The binder covers a patch of strands and loops on a putative auto-transporter adhesin head GIN domain-containing protein from Sphingobacteriales. This surface mixes polar side chains and lysines with glycines and a few hydrophobic residues.

The target sequence: MRNFSLNSIAFLSAAVLLLSSCNGFDCINGSGNQVTESRDIGTFNQVETSGSLKIVLSQDSTSSIRILADDNIQKEIQTRLSGNTLKIDIEGNFCDAGPVTIYLGSKDYQKIESSGSVEVLSEGKLNLNELDLELHGSSKVMLDLNVKSLRTSSSGSSEIVLKGQAGIHDLDMTGSSSVEALDFVVGEYQINSTGASKSRINVLNSLEVNSRGASEVEYKGKPSKIEKDNSGASVVRSIN

The starting binder, a 66-residue helical minibinder: MTKKEKEDKSWELIGEVYKLYSDDKKIQELLKGFMEMLEAGNQTEEQLDKMIKLLEFFIEFKKSNQ

The two are predicted to dock like this:
């Protein structure tokens, strides 16, 4: 047999390199060098996020996005505008990555939807007309609000801390959520709960609780109307 | 302010919110509940303070966004 040509050796070497690069065990290590980048996105009043990240909301006359993350991860954080909705996704496969913190400024926030391990905070008080919070997975929310109407939907294990005030708060919980809202004064509260939730609330006028499972609602205030439709081990009690 | 003065302020603010939010059925329902509470007269001064603060927010927000 004659020797194989140099072209045959080069082809075999290239094939081996391609197989090595197709190994799915690699991940991107975070640099540990946290930097802040600004994104020039248009006006938004709704936010959709997924992944493991922290969102800090400020109320400003102009829209802004600043991202604090490891310098080599910044390009994997996608920010897109779809109508009035800011969509934030983290692409790539990471190991040992540092935290991702996103500072948002906007005149208005109408909806915040999160999936995964998301922390949502406010920097100062947000003065809003209506806000819809949709929380899936292990969300943590800490907001200071003056709002006409708040709707909160939680599926999974959310931890929700509220202060300020609302005219109306509609709270729908499925799973094991907790609400700490003794410093959040609400005119009318409606709570629908399935699972093992706990709520500590402050209500002025009206409280309606519909619950199944092992829900506990503790309330401050002297509402003139209390309606309860409870089953299982559910409890609604005053803590005045 | 005295408790009576807070009650009088609450009635004044309810009237203003009622006019500013005349097409908002949820706010109209909330105001009806507040009027019933005031008519019963058994709220604490702290509860009146919180109701006043909420009503003032509705007024300030509506006027700032006209």
């Amino acid at each position: 047999m004659r020797n194989f040509s140099l072209n045959s050796i080069a082809f075999l070497s290239a094939a081996v390199l391609l197989l090595s690069s197709c190994n799915g065990f690699d991940c991107i290590n975070g640099s540990g060098n946290q930097v802040t980048e600004s994104r020039d996105i248009g006006t938004f009043n709704q936010v959709e996020t997924s992944g493991s990240l922290k969102i800090v909301l400020s109320q400003d006359s102009t829209s802004s996005i600043r991202i604090l993350a490891d310098d080599n991860i910044q390009k994997e954080i996608q920010t897109r505008l779809s109508g009035n909705t800011l969509k934030i996704d983290i692409e790539g496969n990471f190991c040992d990555a540092g935290p991702v913190t996103i500072y948002l400024g906007s005149k208005d926030y109408q909806k915040i939807e999160s999936s995964g391990s998301v922390e949502v905070l406010s920097e100062g008080k947000l003065n809003l007309n209506e806000l819809d919070l949709e929380l899936h997975g292990s969300s943590k929310v800490m907001l200071d609000l003056n709002v006409k109407s708040l709707r909160t939907s939680s599926s999974g294990s959310s931890e929700i801390v509220l202060k300020g005030q609302a005219g109306i708060h509609d709270l729908d919980m499925t799973g094991s959520s907790s609400v700490e809202a003794l410093d959040f004064v609400v005119g009318e509260y409606q709570i629908n709960s399935t699972g093992a939730s706990k709520s500590r609330i402050n209500v002025l006028n009206s409280l309606e609780v519909n619950s199944r499972g092992a829900s506990e609602v503790e309330y401050k205030g002297k509402p003139s109307k209390i309606e309860k439709d409870n089953s299982g081990a559910s409890v609604v009690r005053s803590i005045n | 302010m005295t408790k009576k003065e807070k009650e009088d302020k609450s009635w004044e603010l309810i009237g203003e919110v009622y006019k500013l939010y005349s097409d908002d059925k949820k706010i109209q329902e909330l105001l009806k509940g507040f009027m019933e509470m005031l008519e019963a007269g058994n709220q604490t001064e702290e509860q009146l303070d919180k109701m006043i603060k909420l009503l003032e927010f509705f007024i300030e927000f509506k006027k700032s966004n006209q």

All structures and binding outcomes here are computed, not measured. Each variant is built on the current lead, initially this starting binder, and compared with it.

Problem. Binder L54, in helix 3, packs against target Q165, A166 and G167 and makes a backbone hydrogen bond to Q165. After L54Y, does predicted binding go down?

Solution. Yes, steeply, and no reliable bound arrangement emerges. Leucine seems to fit closely against this stretch of target backbone, probably leaving too little room for a tyrosine ring.

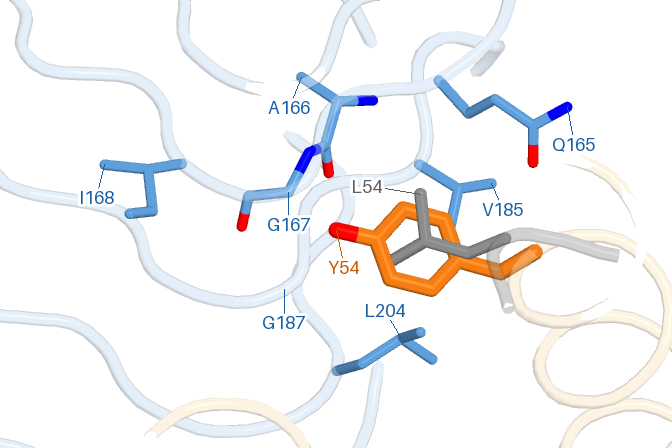
Binder L54Y near target Q165, A166 and G167, with the old side chain gray, the new one orange and target residues blue. Each close-up shows one of several predicted models, with close polar atoms joined by dashes; only those that persist from model to model count as bonds in the text.

Problem. Binder I27 rests on target K148, and binder F61 covers target N127, L128 and N129. Is I27V with F61D a gain, a loss or a wash?

Solution. A large predicted loss. V27 keeps no steady contact, while D61 leaves the N127–N129 patch for a salt bridge with K148, which binder Y21 and F57 now also touch. The charge pair apparently cannot replace the lost packing, though either substitution could be responsible.

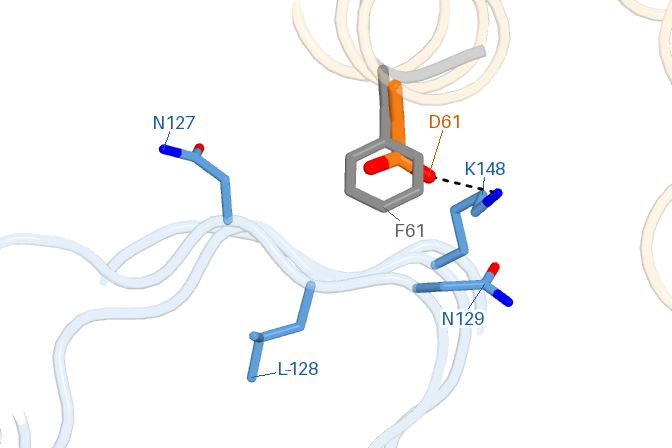
Binder F61D with target N127, L128, N129 and K148.

Problem. Binder K53 only grazes target Q165, while its neighbor L54 packs there. Is K53E with L54Y bad news for binding?

Solution. Yes, predicted binding suffers badly, and the binder's placement is uncertain. L54Y does this alone, so we learn little about K53E.

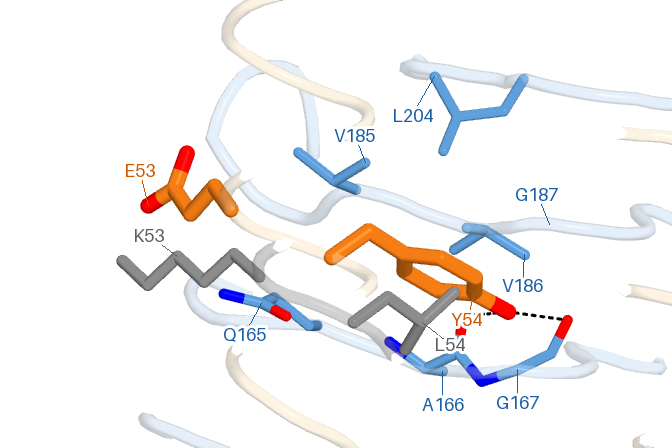
Binder K53E and L54Y near target Q165, A166 and G167.

Problem. Binder D24 forms a salt bridge with target K148. Binder K50 packs on target V185, near the like charge of target K220. Does D24E with K50E bind better or worse than the current lead?

Solution. Neither; predicted binding is about equal. E24 keeps the bridge, E50 stays on V185 and hydrogen-bonds to target N202, and binder E46 pairs with K220. These favorable-looking contacts bring no clear advantage, perhaps because exposed charges are already well served by water.

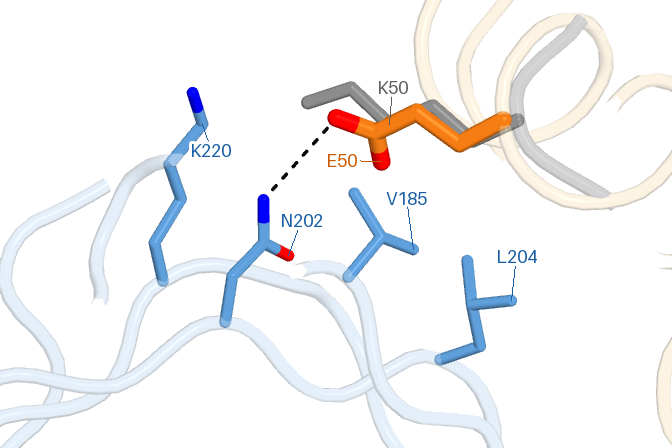
Binder K50E with target V185, N202, L204 and K220.

Problem. Return to binder I27, on target K148, and F61, on target N127–N129. Would I27T with F61A hurt the binder's grip?

Solution. Yes, the modelled grip weakens. T27 has no steady contact and A61 just brushes N129. Binder Y21 and F57 pick up K148, but the D24 salt bridge disappears. Smaller side chains probably cover too little surface, although we cannot separate the two substitutions.

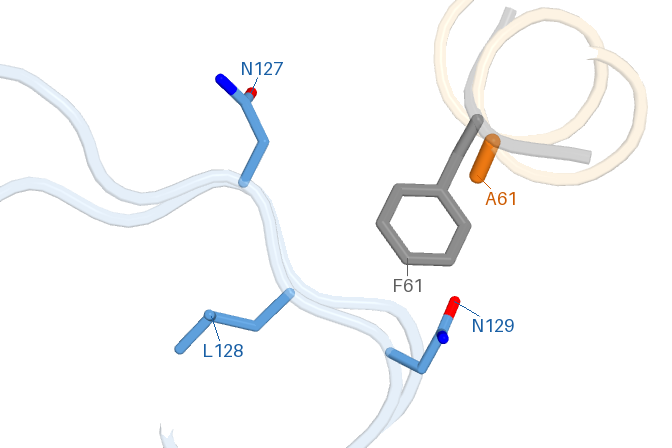
Binder F61A with target N127, L128 and N129.

Problem. Binder G33, in helix 2, lies at the fringe of target N205, and binder K53 at the fringe of target Q165. What would you expect from G33I with K53N?

Solution. Expect much weaker binding, with no dependable docking position. Such light contacts do not explain the drop. Isoleucine may crowd the space glycine leaves, or asparagine may unsettle helix 3.

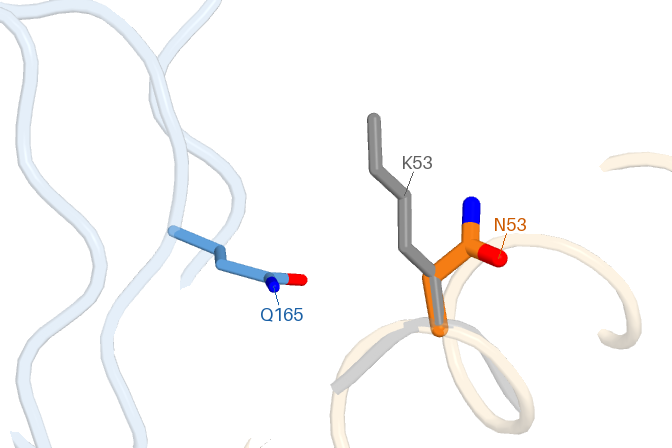
Binder K53N beside target Q165, with the variant overlaid on the current lead's pose.

Problem. Binder F34 lies on target G187, L204 and N205, and L54 on target Q165–G167. After F34Q with L54T, does predicted binding fall?

Solution. Yes, sharply, and the binder finds no convincing place to sit. Glycines leave flat surface that hydrophobic side chains can cover, and polar replacements probably do this poorly. Neither substitution is tested alone.

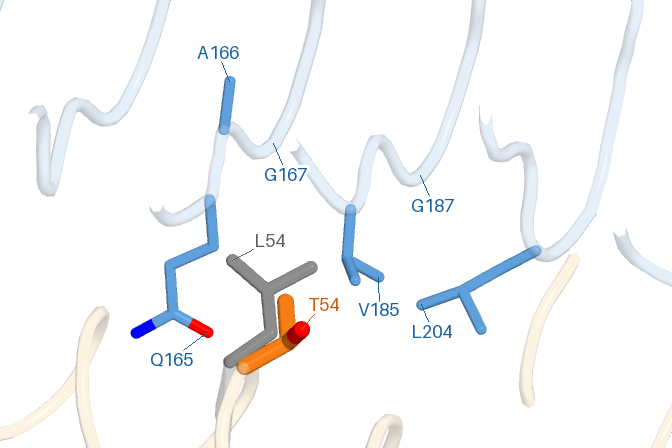
Binder L54T near target Q165, A166 and G167, with the variant superimposed on the current lead's pose.

Problem. Binder M37 packs on target L204 and N205, and binder F57 on target N146 and V147. M37Q with F57L: gain, loss or wash?

Solution. A heavy predicted loss. Q37 hydrogen-bonds to the L204 backbone and touches target S224. L57 keeps N146 but trades V147 for Q165, neighboring contacts shift, and binder L54 loses its backbone hydrogen bond. Losing the ring may disturb how helix 3 sits, but this pair alone cannot assign blame.

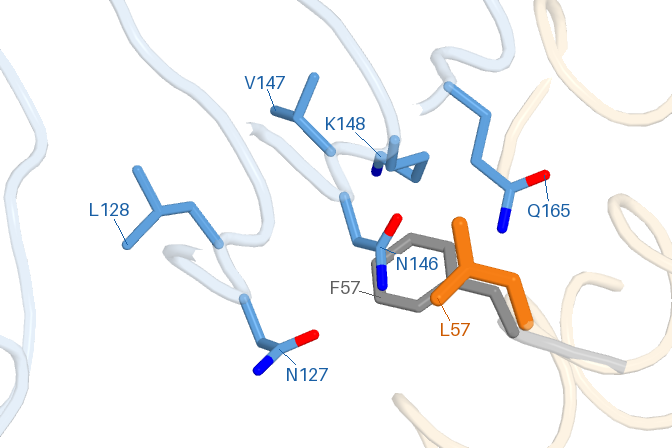
Binder F57L with target N146, V147 and Q165.

Problem. Again take binder M37, on target L204 and N205, now with binder K50, on target V185 and near K220. Is M37Q with K50Q bad news?

Solution. No, predicted binding rises, and this variant becomes the current lead. Q37 hydrogen-bonds to the backbones of target L204 and K222 while packing on N205 and S224. Q50 packs on V185 and L204 with no charge to repel K220. An amide suits exposed backbone in a way methionine cannot, but the credit belongs to the pair.

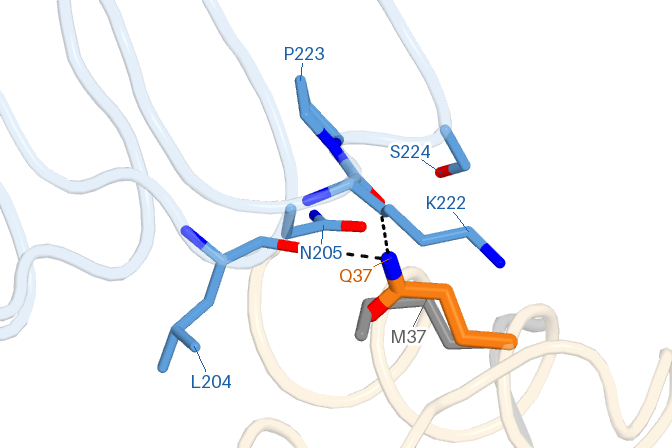
Binder M37Q with target L204, N205, K222 and S224.

Problem. Binder V17 and Y18, in helix 1, make no steady contact with the target. Does V17A with Y18M leave binding better or worse?

Solution. Better, by prediction, and both substitutions join the current lead. Neither new residue holds a target contact, so the contacts offer no explanation. Alanine and methionine both favor helices and might steady the binder's fold.

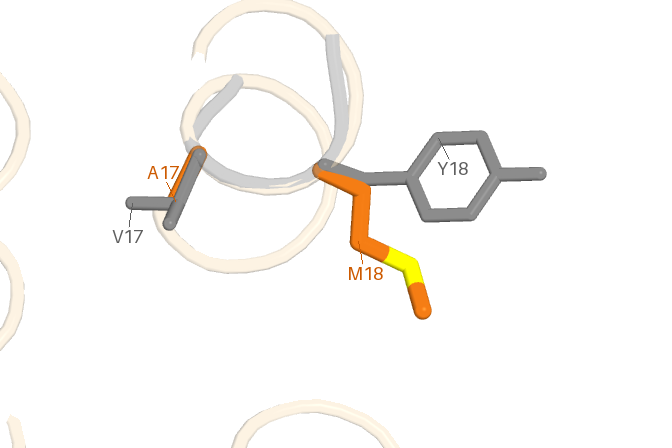
Binder V17A and Y18M, with no target residue close enough to draw.

Problem. In the current lead, binder F57 still lies on target N146 and V147. Would F57L alone hurt the grip?

Solution. Yes, the computed grip is far weaker. L57 again gives up V147 for Q165, while binder Q50 adds packing on target L204. Hydrophobicity alone seems insufficient without the ring's reach and flat shape. This also makes F57L the likely cause of the loss when it accompanied M37Q.

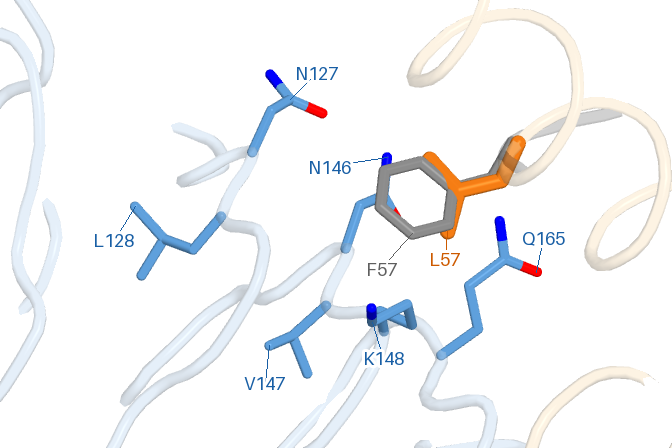
Binder F57L with target N146, V147, K148 and Q165.

Problem. Binder K53 now makes a backbone hydrogen bond to target Q165, and F61 covers target N127–N129. What would you expect from K53R with F61K?

Solution. Expect far weaker binding. R53 hardly reaches Q165, while K61 hydrogen-bonds to the N127 backbone and packs on L128 and N129. Despite new hydrogen bonds from binder L30 and Q37, both D24 and I27 lose target K148. A flexible, charged chain may be a poor substitute for the ring, though K53R could contribute.

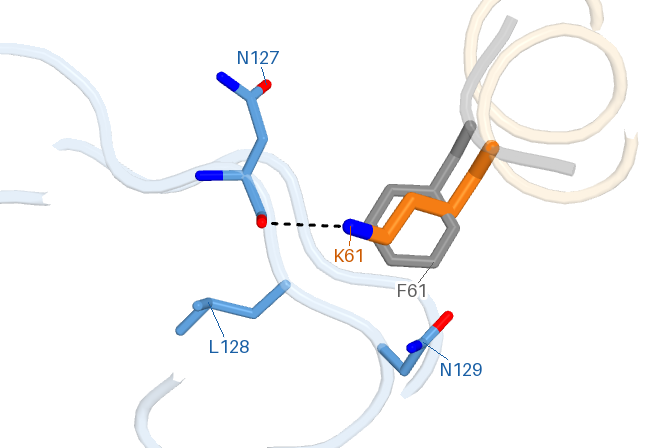
Binder F61K with target N127, L128 and N129.

Problem. Binder D24 pairs with target K148, and L54 sits against target Q165–G167. After D24N with L54Y, does predicted binding drop?

Solution. Yes, greatly, leaving no trustworthy bound pose. Asparagine lacks the charge for a salt bridge, but tyrosine at 54 causes a comparable loss by itself in the starting binder, so the cost of D24N stays unknown.

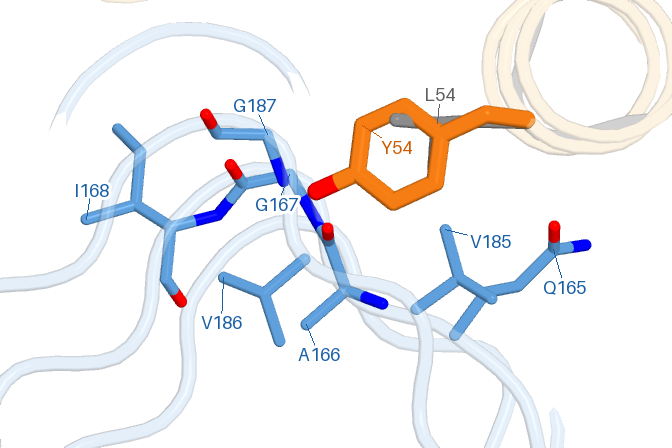
Binder L54Y near target Q165, A166 and G167, with the variant placed in the current lead's pose.

Problem. Consider binder F57, packed on target N146 and V147. Is F57Q a gain, a loss or a wash?

Solution. A large predicted loss. Q57 keeps N146 and hydrogen-bonds to Q165 but leaves V147. Binder L54 loses its backbone hydrogen bond, Q37 loses target N205, and F61 loses target N127. As with leucine, the missing ring seems to matter, and a new hydrogen bond does not compensate.

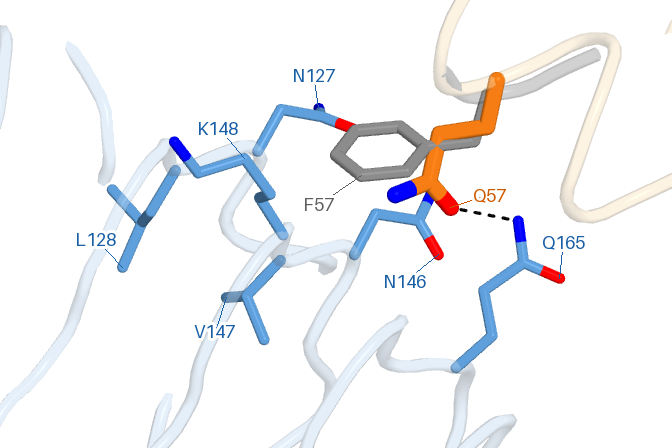
Binder F57Q with target N146, V147 and Q165.

Problem. Binder W11, in helix 1, has no lasting target contact. Is W11M bad news for binding?

Solution. No, predicted binding improves, and this becomes the current lead. M11 also stays off the target, while binder Q37 adds packing on target S224. The effect is presumably indirect, and the contacts do little to explain it.

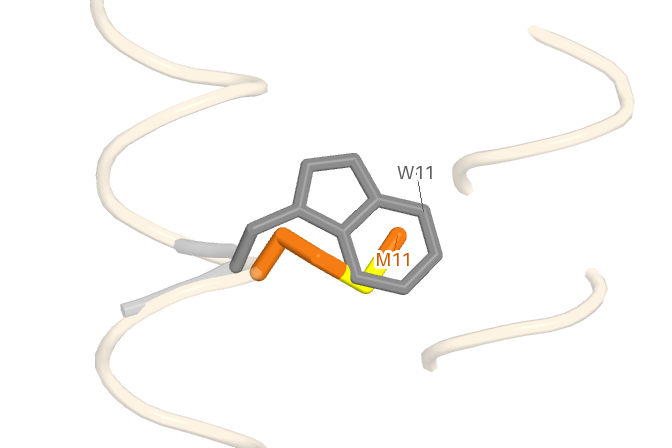
Binder W11M, with no target residue near enough to show.

The best design overall carries W11M, V17A, Y18M, M37Q and K50Q. It is predicted to bind far better than the starting binder, with a confidently modelled interface.

Its sequence: MTKKEKEDKSMELIGEAMKLYSDDKKIQELLKGFMEQLEAGNQTEEQLDQMIKLLEFFIEFKKSNQ

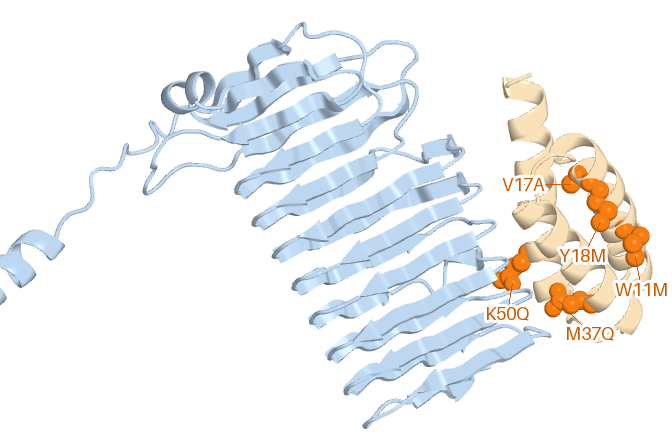
The final complex, with the target pale blue, the binder pale orange and side chains that differ from the start as orange spheres.

So what does this target want? The predictions favor a hydrophobic binder face, with leucine at 54 against target Q165–G167 and phenylalanine at 57 on target N146 and V147. Single substitutions support both choices. They also favor keeping binder F34 on target G187, L204 and N205, F61 on target N127–N129, and I27 on target K148, though these are only changed in pairs. Binder L30 and F58, never varied, help cover target G167.

At the edges, the predictions favor glutamines at binder 37 and 50 together, one bonding to the target's L204 and K222 backbone and the other resting on V185. Either acidic residue at binder 24 pairs with target K148, and binder E46 pairs with target K220. Helix-friendly residues in helix 1 appear to help indirectly. Avoid tyrosine at 54, be wary of G33I with K53N, and do not trade aromatic packing for an extra hydrogen bond or salt bridge.